Researcher: The target is chorismate mutase AroH from Bacillus subtilis: MMIRGIRGATTVERDTEEEILQKTKQLLEKIIEENHTKPEDVVQMLLSATPDLHAVFPAKAVRELSGWQYVPVTCMQEMDVTGGLKKCIRVMMTVQTDVPQDQIRHVYLEKVVVLRPDLSLTKNTEL

The starting antibody Fv is: VH: QITLKESGPTLVKPTQTLTLTCTFSGFSLFDELLAMSWIRQPPGKALEWLASIFSDDVKFYNPSLKSRLTVTKDTSKNQVVLTMTNMDPVDTATYYCARRTTFGIDYWGQGTLVTVSS VL: DIQMTQSPSSLSTSVGDRVTITCRASQDIDKYLAWYQQKPGKAPKLLIYDISDLESGVASRFSGSGSGTDFTFTISSLQPEDVATYFCQQYYKYPLTFGQGTKLEIK

The predicted pose of the binder on its target:
């Protein structure tokens, strides 16, 4: 058993509770699917939001995941620096797993995938 | 305060290789969601994107120019470098260093005019 | 490659007038459209991203609208300092591409 970090990022179109929770849930569900993550293997989850998001804590979306009630989750604000990202939600999930570090499936959705289309490719289509 | 500054030769002869350096401050190229980009503007013409480079060394090139372009970075110096081979008078342009994020290009250098002539 | 076509190529109007510039993409670019202002001898400045969202510090007289392939940039009341060339730009797919620009002058 090894400890690994799984990263993810997504964006929202509007600063609303509904959209923030929907996009956060979609990001978490995709991380779980891609890495076969079980809640009992999750050490902790850190969620961040850019300063332009005010409507809700993204961590509230974790309550919509069945079986995740014991996973410790902390929300934080991304530093409010000039030229910082806009309307972005990030996750760092720390997990126990046998997966090698270079085989962890990090997940990027929404505007992030448009910026980095290379991150949505499978290993078989890289080049 | 974020600043970007282009430096390099202002006059290049046809067939020579152009090398431009962008030195930036006020941020580090560490976040995988930031790219440093090169964009040129021929006098009186539209802007043309040339290349982008990310912190993990992933690179995108304009396909029409890819065989002539190389972009590299030196993170310890906060620099990105563009190399463009086989310069021609039609490559006369102002060359900009720029920063790209998920919402387009938010910071631009002042640009440097490069003239290609005999 | 996605082509961006602006109209008009130049425009001369009076202080206080409403200015409208259009931009058409050769294919659907979703919301990935930005507008830039470029004053003579200066670098472009980002005004609007995601069709209609104002960059921080940009005056409220600037606005954007549209969807899919057809986009509009508006200055509600032209000011003397707004004399510049304006460009649209798509960031939906690489290569990133720009409109040819609209040169705005005051009569």
């Amino acid at each position: 058993m090894m400890i690994r970090g799984i990263r993810g990022a997504t964006t929202v179109e509007r600063d609303t509770e509904e959209e923030i929770l929907q996009k956060t849930k979609q990001l978490l569900e995709k991380i779980i699917e891609e890495n076969h993550t079980k809640p009992e293997d999750v050490v902790q989850m850190l969620l961040s939001a850019t300063p332009d998001l005010h409507a809700v804590f993204p961590a509230k979306a974790v309550r919509e995941l069945s079986g995740w009630q014991y996973v410790p989750v902390t929300c934080m604000q991304e530093m409010d620096v000039t030229g910082g990202l806009k309307k972005c939600i990030r996750v760092m999930m720390t997990v126990q797993t046998d997966v090698p570090q270079d085989q962890i499936r990090h997940v990027y959705l929404e505007k992030v995938v448009v910026l980095r289309p290379d991150l949505s490719l499978t290993k078989n289509t890289e080049l | 305060q974020i600043t970007l500054k282009e430096s390099g030769p202002t006059l290049v002869k046809p067939t020579q290789t152009l090398t431009l350096t962008c030195t930036f401050s006020g941020f580090s190229l560490f976040d995988e969601l930031l790219a440093m980009s090169w964009i040129r503007q021929p006098p009186g013409k539209a802007l043309e994107w040339l290349a982008s480079i990310f912190s993990d060394d992933v690179k995108f090139y304009n396909p029409s120019l890819k065989s002539r372009l190389t972009v590299t970075k030196d993170t310890s110096k906060n620099q990105v470098v563009l190399t463009m081979t086989n310069m021609d008078p039609v490559d006369t342009a102002t060359y900009y260093c720029a920063r790209r994020t998920t919402f387009g290009i938010d910071y631009w250098g002042q640009g440097t005019l490069v003239t290609v002539s005999s | 490659d996605i082509q961006m076509t602006q109209s008009p190529s130049s425009l001369s109007t009076s202080v206080g007038d409403r200015v409208t510039i259009t931009c058409r993409a050769s294919q659907d670019i979703d919301k990935y459209l930005a507008w830039y202002q470029q004053k003579p001898g200066k670098a472009p400045k980002l005004l609007i991203y995601d069709i209609s969202d104002l960059e921080s510090g940009v005056a409220s007289r600037f606005s954007g609208s549209g969807s899919g392939t057809d986009f509009t940039f508006t200055i509600s009341s032209l000011q003397p300092e707004d004399v510049a060339t304006y460009f649209c730009q798509q960031y939906y797919k690489y290569p990133l591409t720009f409109g040819q620009g609209t040169k705005l002058e005051i009569k």

Modeller: Every structure and effect on binding here comes from computation, not experiment.

Researcher: Numbering each chain sequentially, what do VH Tyr107Ser and VL Lys31Arg do?

Modeller: Predicted binding is about the same, so the parent, our best design so far, stays. VL Arg31 keeps the salt bridge to target Glu13 but sits near the like charge of target Lys111. VH Ser107 gives up a seemingly dispensable contact with target Gly83.

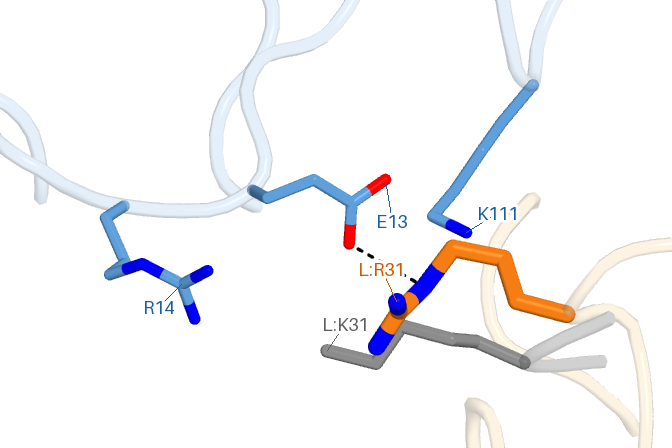
VL Lys31Arg near target Glu13, Arg14 and Lys111, with the old side chain gray, the new orange and target residues blue. Only one of the repeated predictions is pictured each time, with dashes for its possible hydrogen bonds; some don't hold up in repeat predictions, and the text doesn't count them.

Researcher: What about VH Asp106Glu with VL Tyr91Phe and Tyr94Phe?

Modeller: They are predicted to be harmless, but aren't kept. VH Glu106 gains a salt bridge to target Lys86, while VL Phe94, lacking a hydroxyl, loses the hydrogen bond to target Leu115's backbone. These may cancel. VL position 91 stays peripheral.

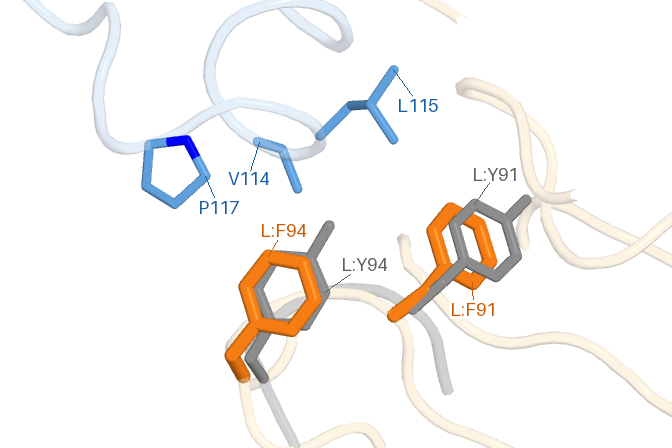
VL Tyr94Phe and Tyr91Phe beside target Val114, Leu115 and Pro117.

Researcher: And VH Asp56His with Val58Asp?

Modeller: Expected affinity hardly moves, and the parent stays. The salt bridge to target Arg116 shifts from VH position 56 to 58, as does the unfavorable closeness to target Asp118.

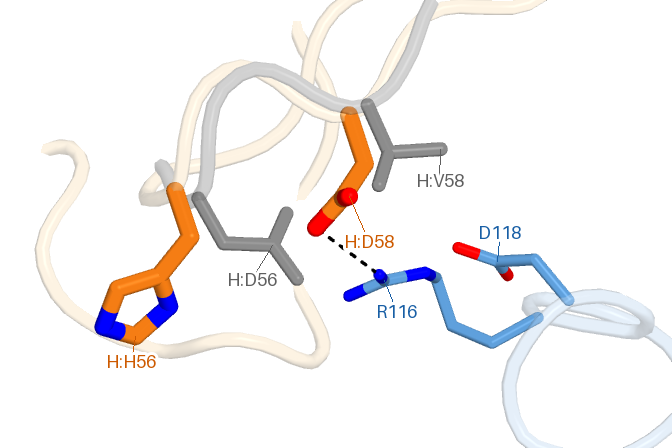
VH Val58Asp and Asp56His with target Arg116 and Asp118.

Researcher: How do VH Asp31Gln and Thr101Ala fare?

Modeller: Predicted binding is similar, so neither is kept. VH Gln31 trades a salt bridge with target Arg90 for a hydrogen bond to target Glu78, removing a repulsion. It also meets target Leu85, which VH Ala101 no longer reaches.

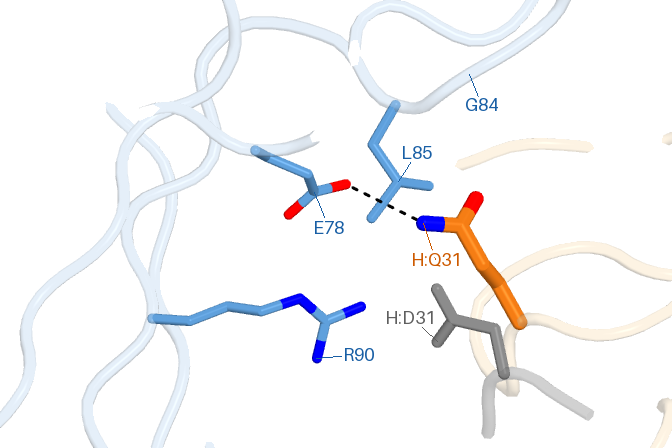
VH Asp31Gln among target Glu78, Leu85 and Arg90.

Researcher: What happens with VL Lys31Asn and Asp50Tyr?

Modeller: This mutant is predicted to match the parent, which stays. Salt bridges to target Glu13 and Lys111 give way to hydrogen bonds from VL Asn31, and VL Tyr50 lies against that lysine. Neutral partners appear adequate here.

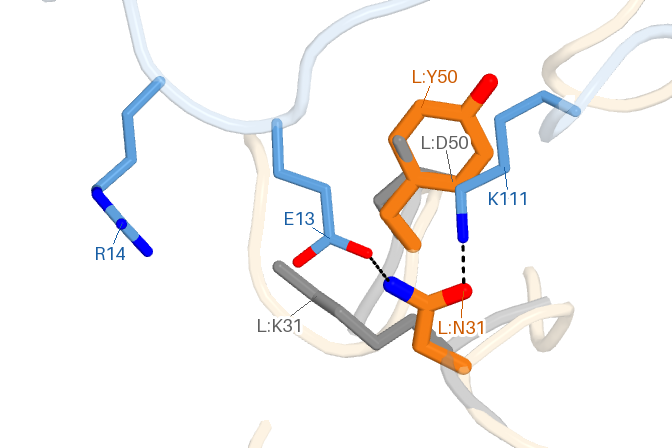
VL Lys31Asn and Asp50Tyr near target Glu13 and Lys111.

Researcher: And VH Thr101Asp with VL Lys31Tyr?

Modeller: The pair is predicted to be neutral and isn't carried forward. VL Tyr31 replaces a salt bridge with hydrogen bonds to target Glu13 and Glu110, while VH Asp101 only grazes target Leu85, where threonine rests in the parent.

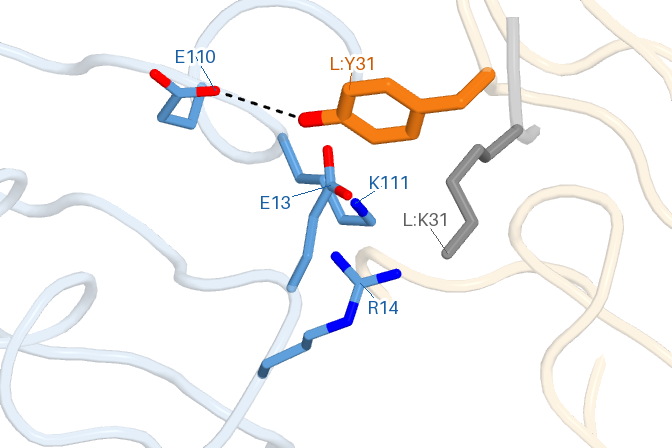
VL Lys31Tyr with target Glu13, Glu110 and Lys111.

Researcher: What about VH Phe54Trp, Phe103Glu and Tyr107Ser?

Modeller: Predicted affinity holds level, leaving the parent in place. Either ring at VH position 54 covers target Leu115 and Arg116. VH Glu103 exchanges contact with target Leu85 for a salt bridge to target Lys111, and VH Ser107 again loses target Gly83.

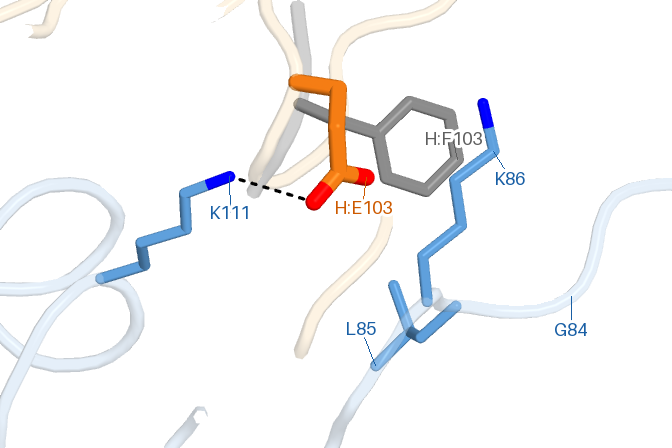
VH Phe103Glu beside target Leu85, Lys86 and Lys111.

Researcher: Suppose VH Arg100Ala accompanies VL Lys31Tyr?

Modeller: That is expected to enhance affinity, and the mutant becomes the parent. VH Ala100 loses contact with target Leu115, and VL Tyr31 leaves target Glu13 to lean on Lys111. VH Thr102 gains a backbone hydrogen bond to that lysine. Removing the bulky arginine may let CDR-H3 settle differently, but neither replacement appears alone.

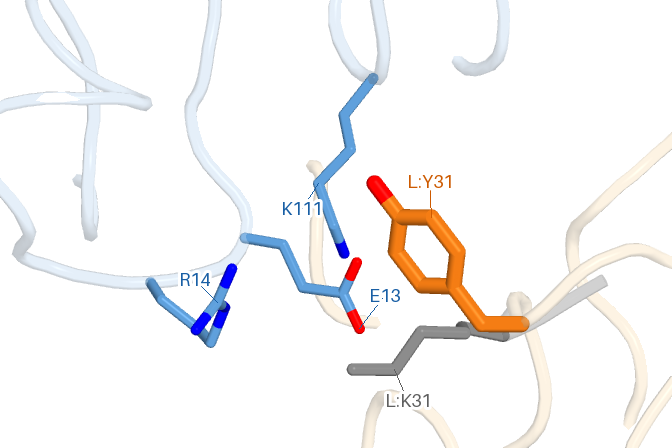
VL Lys31Tyr near target Glu13, Arg14 and Lys111.

Researcher: What do VH Leu33Val and Thr101Leu do?

Modeller: They are predicted to be harmless, without displacing the parent. The shorter VH Val33 keeps target Leu85 but loses Val112, while VH Leu101 adds contact with target Leu85, perhaps compensating.

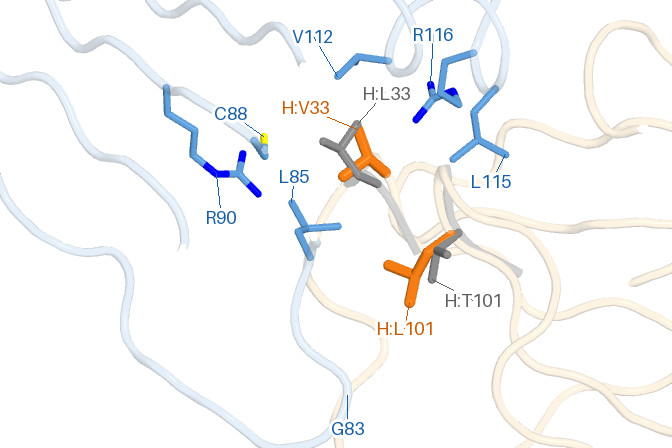
VH Leu33Val and Thr101Leu around target Leu85, Val112 and Leu115.

Researcher: And VH Thr102Met with VL Tyr32Trp?

Modeller: Predicted binding is weaker, so both are dropped. VH Met102 adds contacts with target Thr11, Leu85 and Val112, and VL Trp32 keeps target Lys111 and Val114, although VL Tyr31 loses that lysine. The contacts don't readily explain the decline.

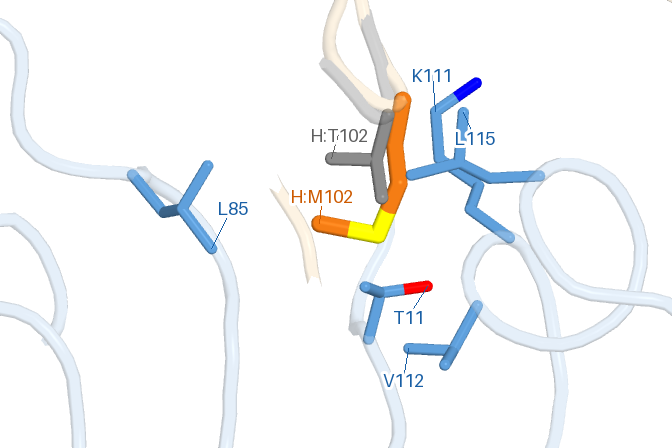
VH Thr102Met among target Thr11, Leu85, Val112 and Leu115.

Researcher: How about VH Val58Tyr and Thr101Phe?

Modeller: They are expected to reduce affinity and aren't kept. VH Phe101 reaches target Gly84 and Leu85, but VH Tyr58 loses target Arg116, and VL Tyr94 slips off target Pro117. The larger rings may disturb the fit along that loop.

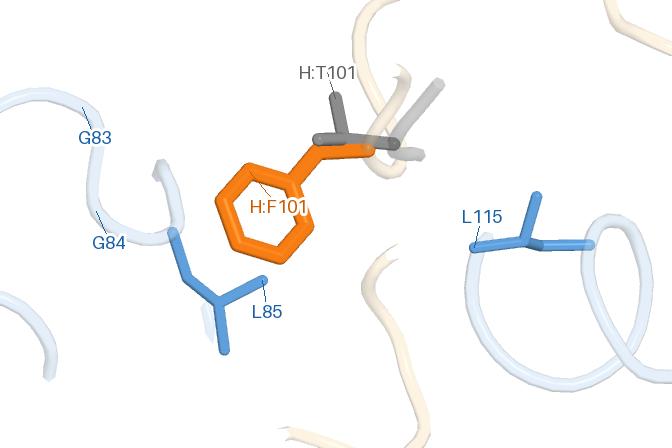
VH Thr101Phe beside target Gly84, Leu85 and Leu115.

Researcher: What comes of VH Asp56Thr and Thr102Gln?

Modeller: This mutant is predicted to bind far more weakly and is set aside. VH Thr56 loses the salt bridge to target Arg116, with no acid at VH position 58 to take over. The polar VH Gln102 loses target Leu115, as does VH Phe54. Either replacement could be responsible.

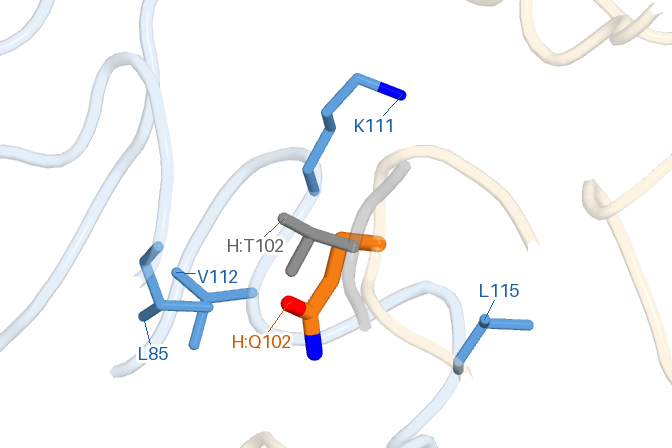
VH Thr102Gln with target Leu85, Lys111, Val112 and Leu115.

Researcher: And VH Phe103Asp with VL Tyr31Ile?

Modeller: Predicted binding is slightly stronger, and both enter the parent. VH Asp103 swaps a ring's contact with target Lys86 for a salt bridge to Lys111, while VL Ile31 shifts from target Lys111 to Glu13. An acid plausibly suits these lysines, though the earlier mutant containing VH Glu103 is predicted to be neutral.

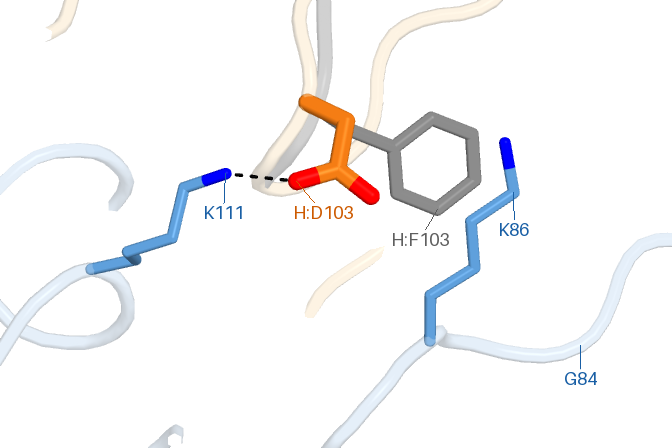
VH Phe103Asp near target Gly84, Lys86 and Lys111.

Researcher: What about VH Arg99Phe and Thr102Val with VL Tyr94Val?

Modeller: Together they are predicted to be very harmful, so the parent stays. Hydrogen bonds vanish between VH position 99 and target Gly83, VH position 102 and target Lys111, and VL position 94 and target Leu115. VL Val94 also loses target Pro117. Added nonpolar contact with target Leu85 apparently cannot make up for this.

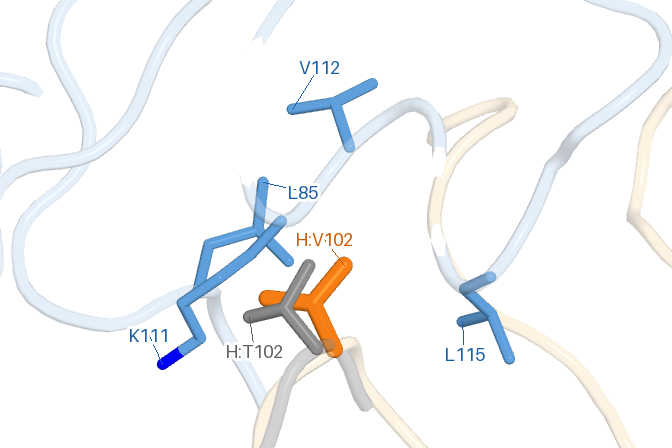
VH Thr102Val among target Leu85, Lys111, Val112 and Leu115.

Researcher: How do VH Leu29Phe, Leu34Ile and Thr102Leu fare?

Modeller: The mutant is predicted to bind more tightly and becomes the parent. VH Leu102 keeps threonine's contacts, including the backbone hydrogen bond, and adds target Leu85 and Val112. VH Ile34 only brushes the target, and VH Phe29 makes no lasting contact. Leucine may fill this hydrophobic patch well, but methionine reaches it too in a mutant predicted to be weaker, so shape or the accompanying replacements probably matter.

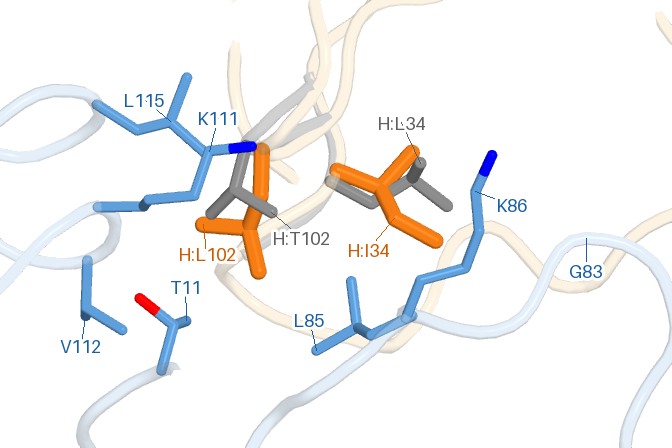
VH Thr102Leu and Leu34Ile with target Leu85, Lys111, Val112 and Leu115.

Researcher: And VH Phe60Lys with VL Tyr92Asp?

Modeller: Expected affinity is about unchanged, and neither is kept. VH Lys60 trades a ring lying against target Pro117 and Asp118 for a salt bridge to that aspartate. VL position 92 still only skims target Val114.

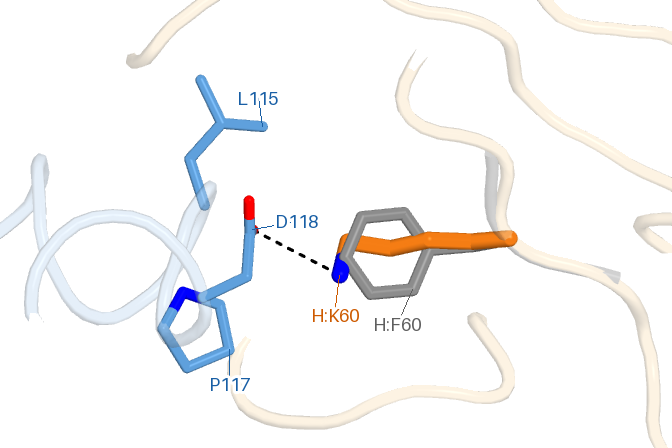
VH Phe60Lys beside target Leu115, Pro117 and Asp118.

Researcher: What do VH Phe30Asp, Ser55Val and Asp106Asn do?

Modeller: They are predicted to make little difference, so the parent stands. None of these positions holds a stable contact with the target before or after.

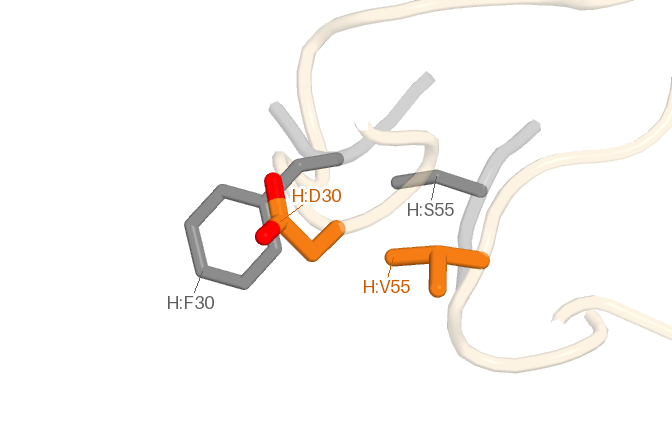
VH Phe30Asp and Ser55Val, with no target residue near enough to draw.

Researcher: Which design comes out best overall?

Modeller: The current parent, with VH Leu29Phe, Leu34Ile, Arg100Ala, Thr102Leu and Phe103Asp, plus VL Lys31Ile. It is predicted to bind far more tightly than the start, and its interface is modelled with confidence.

Its sequence is: VH: QITLKESGPTLVKPTQTLTLTCTFSGFSFFDELIAMSWIRQPPGKALEWLASIFSDDVKFYNPSLKSRLTVTKDTSKNQVVLTMTNMDPVDTATYYCARATLDGIDYWGQGTLVTVSS VL: DIQMTQSPSSLSTSVGDRVTITCRASQDIDIYLAWYQQKPGKAPKLLIYDISDLESGVASRFSGSGSGTDFTFTISSLQPEDVATYFCQQYYKYPLTFGQGTKLEIK

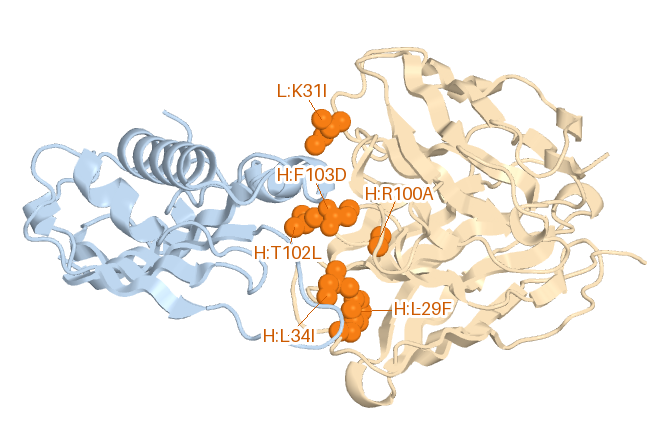
The final complex, with the target pale blue, the binder pale orange and side chains that differ from the start as orange spheres.

Researcher: So what does this target want from a binder?

Modeller: The predictions favor nonpolar side chains against target Leu85, Val112 and Leu115, supplied by VH Leu102, Leu33 and Phe54. Around them, acids meet the target's positive charges: VH Asp31 and Glu32 at target Arg90 and Arg7, VH Asp56 at target Arg116, and VH Asp103 with VL Asp50 and Glu55 at target Lys86 and Lys111. VH Arg99 and VL Tyr94 donate hydrogen bonds to the target's backbone, while VL position 31 accepts varied chemistry.

They disfavor shedding several hydrogen bonds together, leaving target Arg116 without an acid while uncovering Leu115, and placing large rings at both VH positions 58 and 101. Extra contact alone doesn't ensure stronger predicted binding, and because every mutant combines replacements, these preferences remain inferences.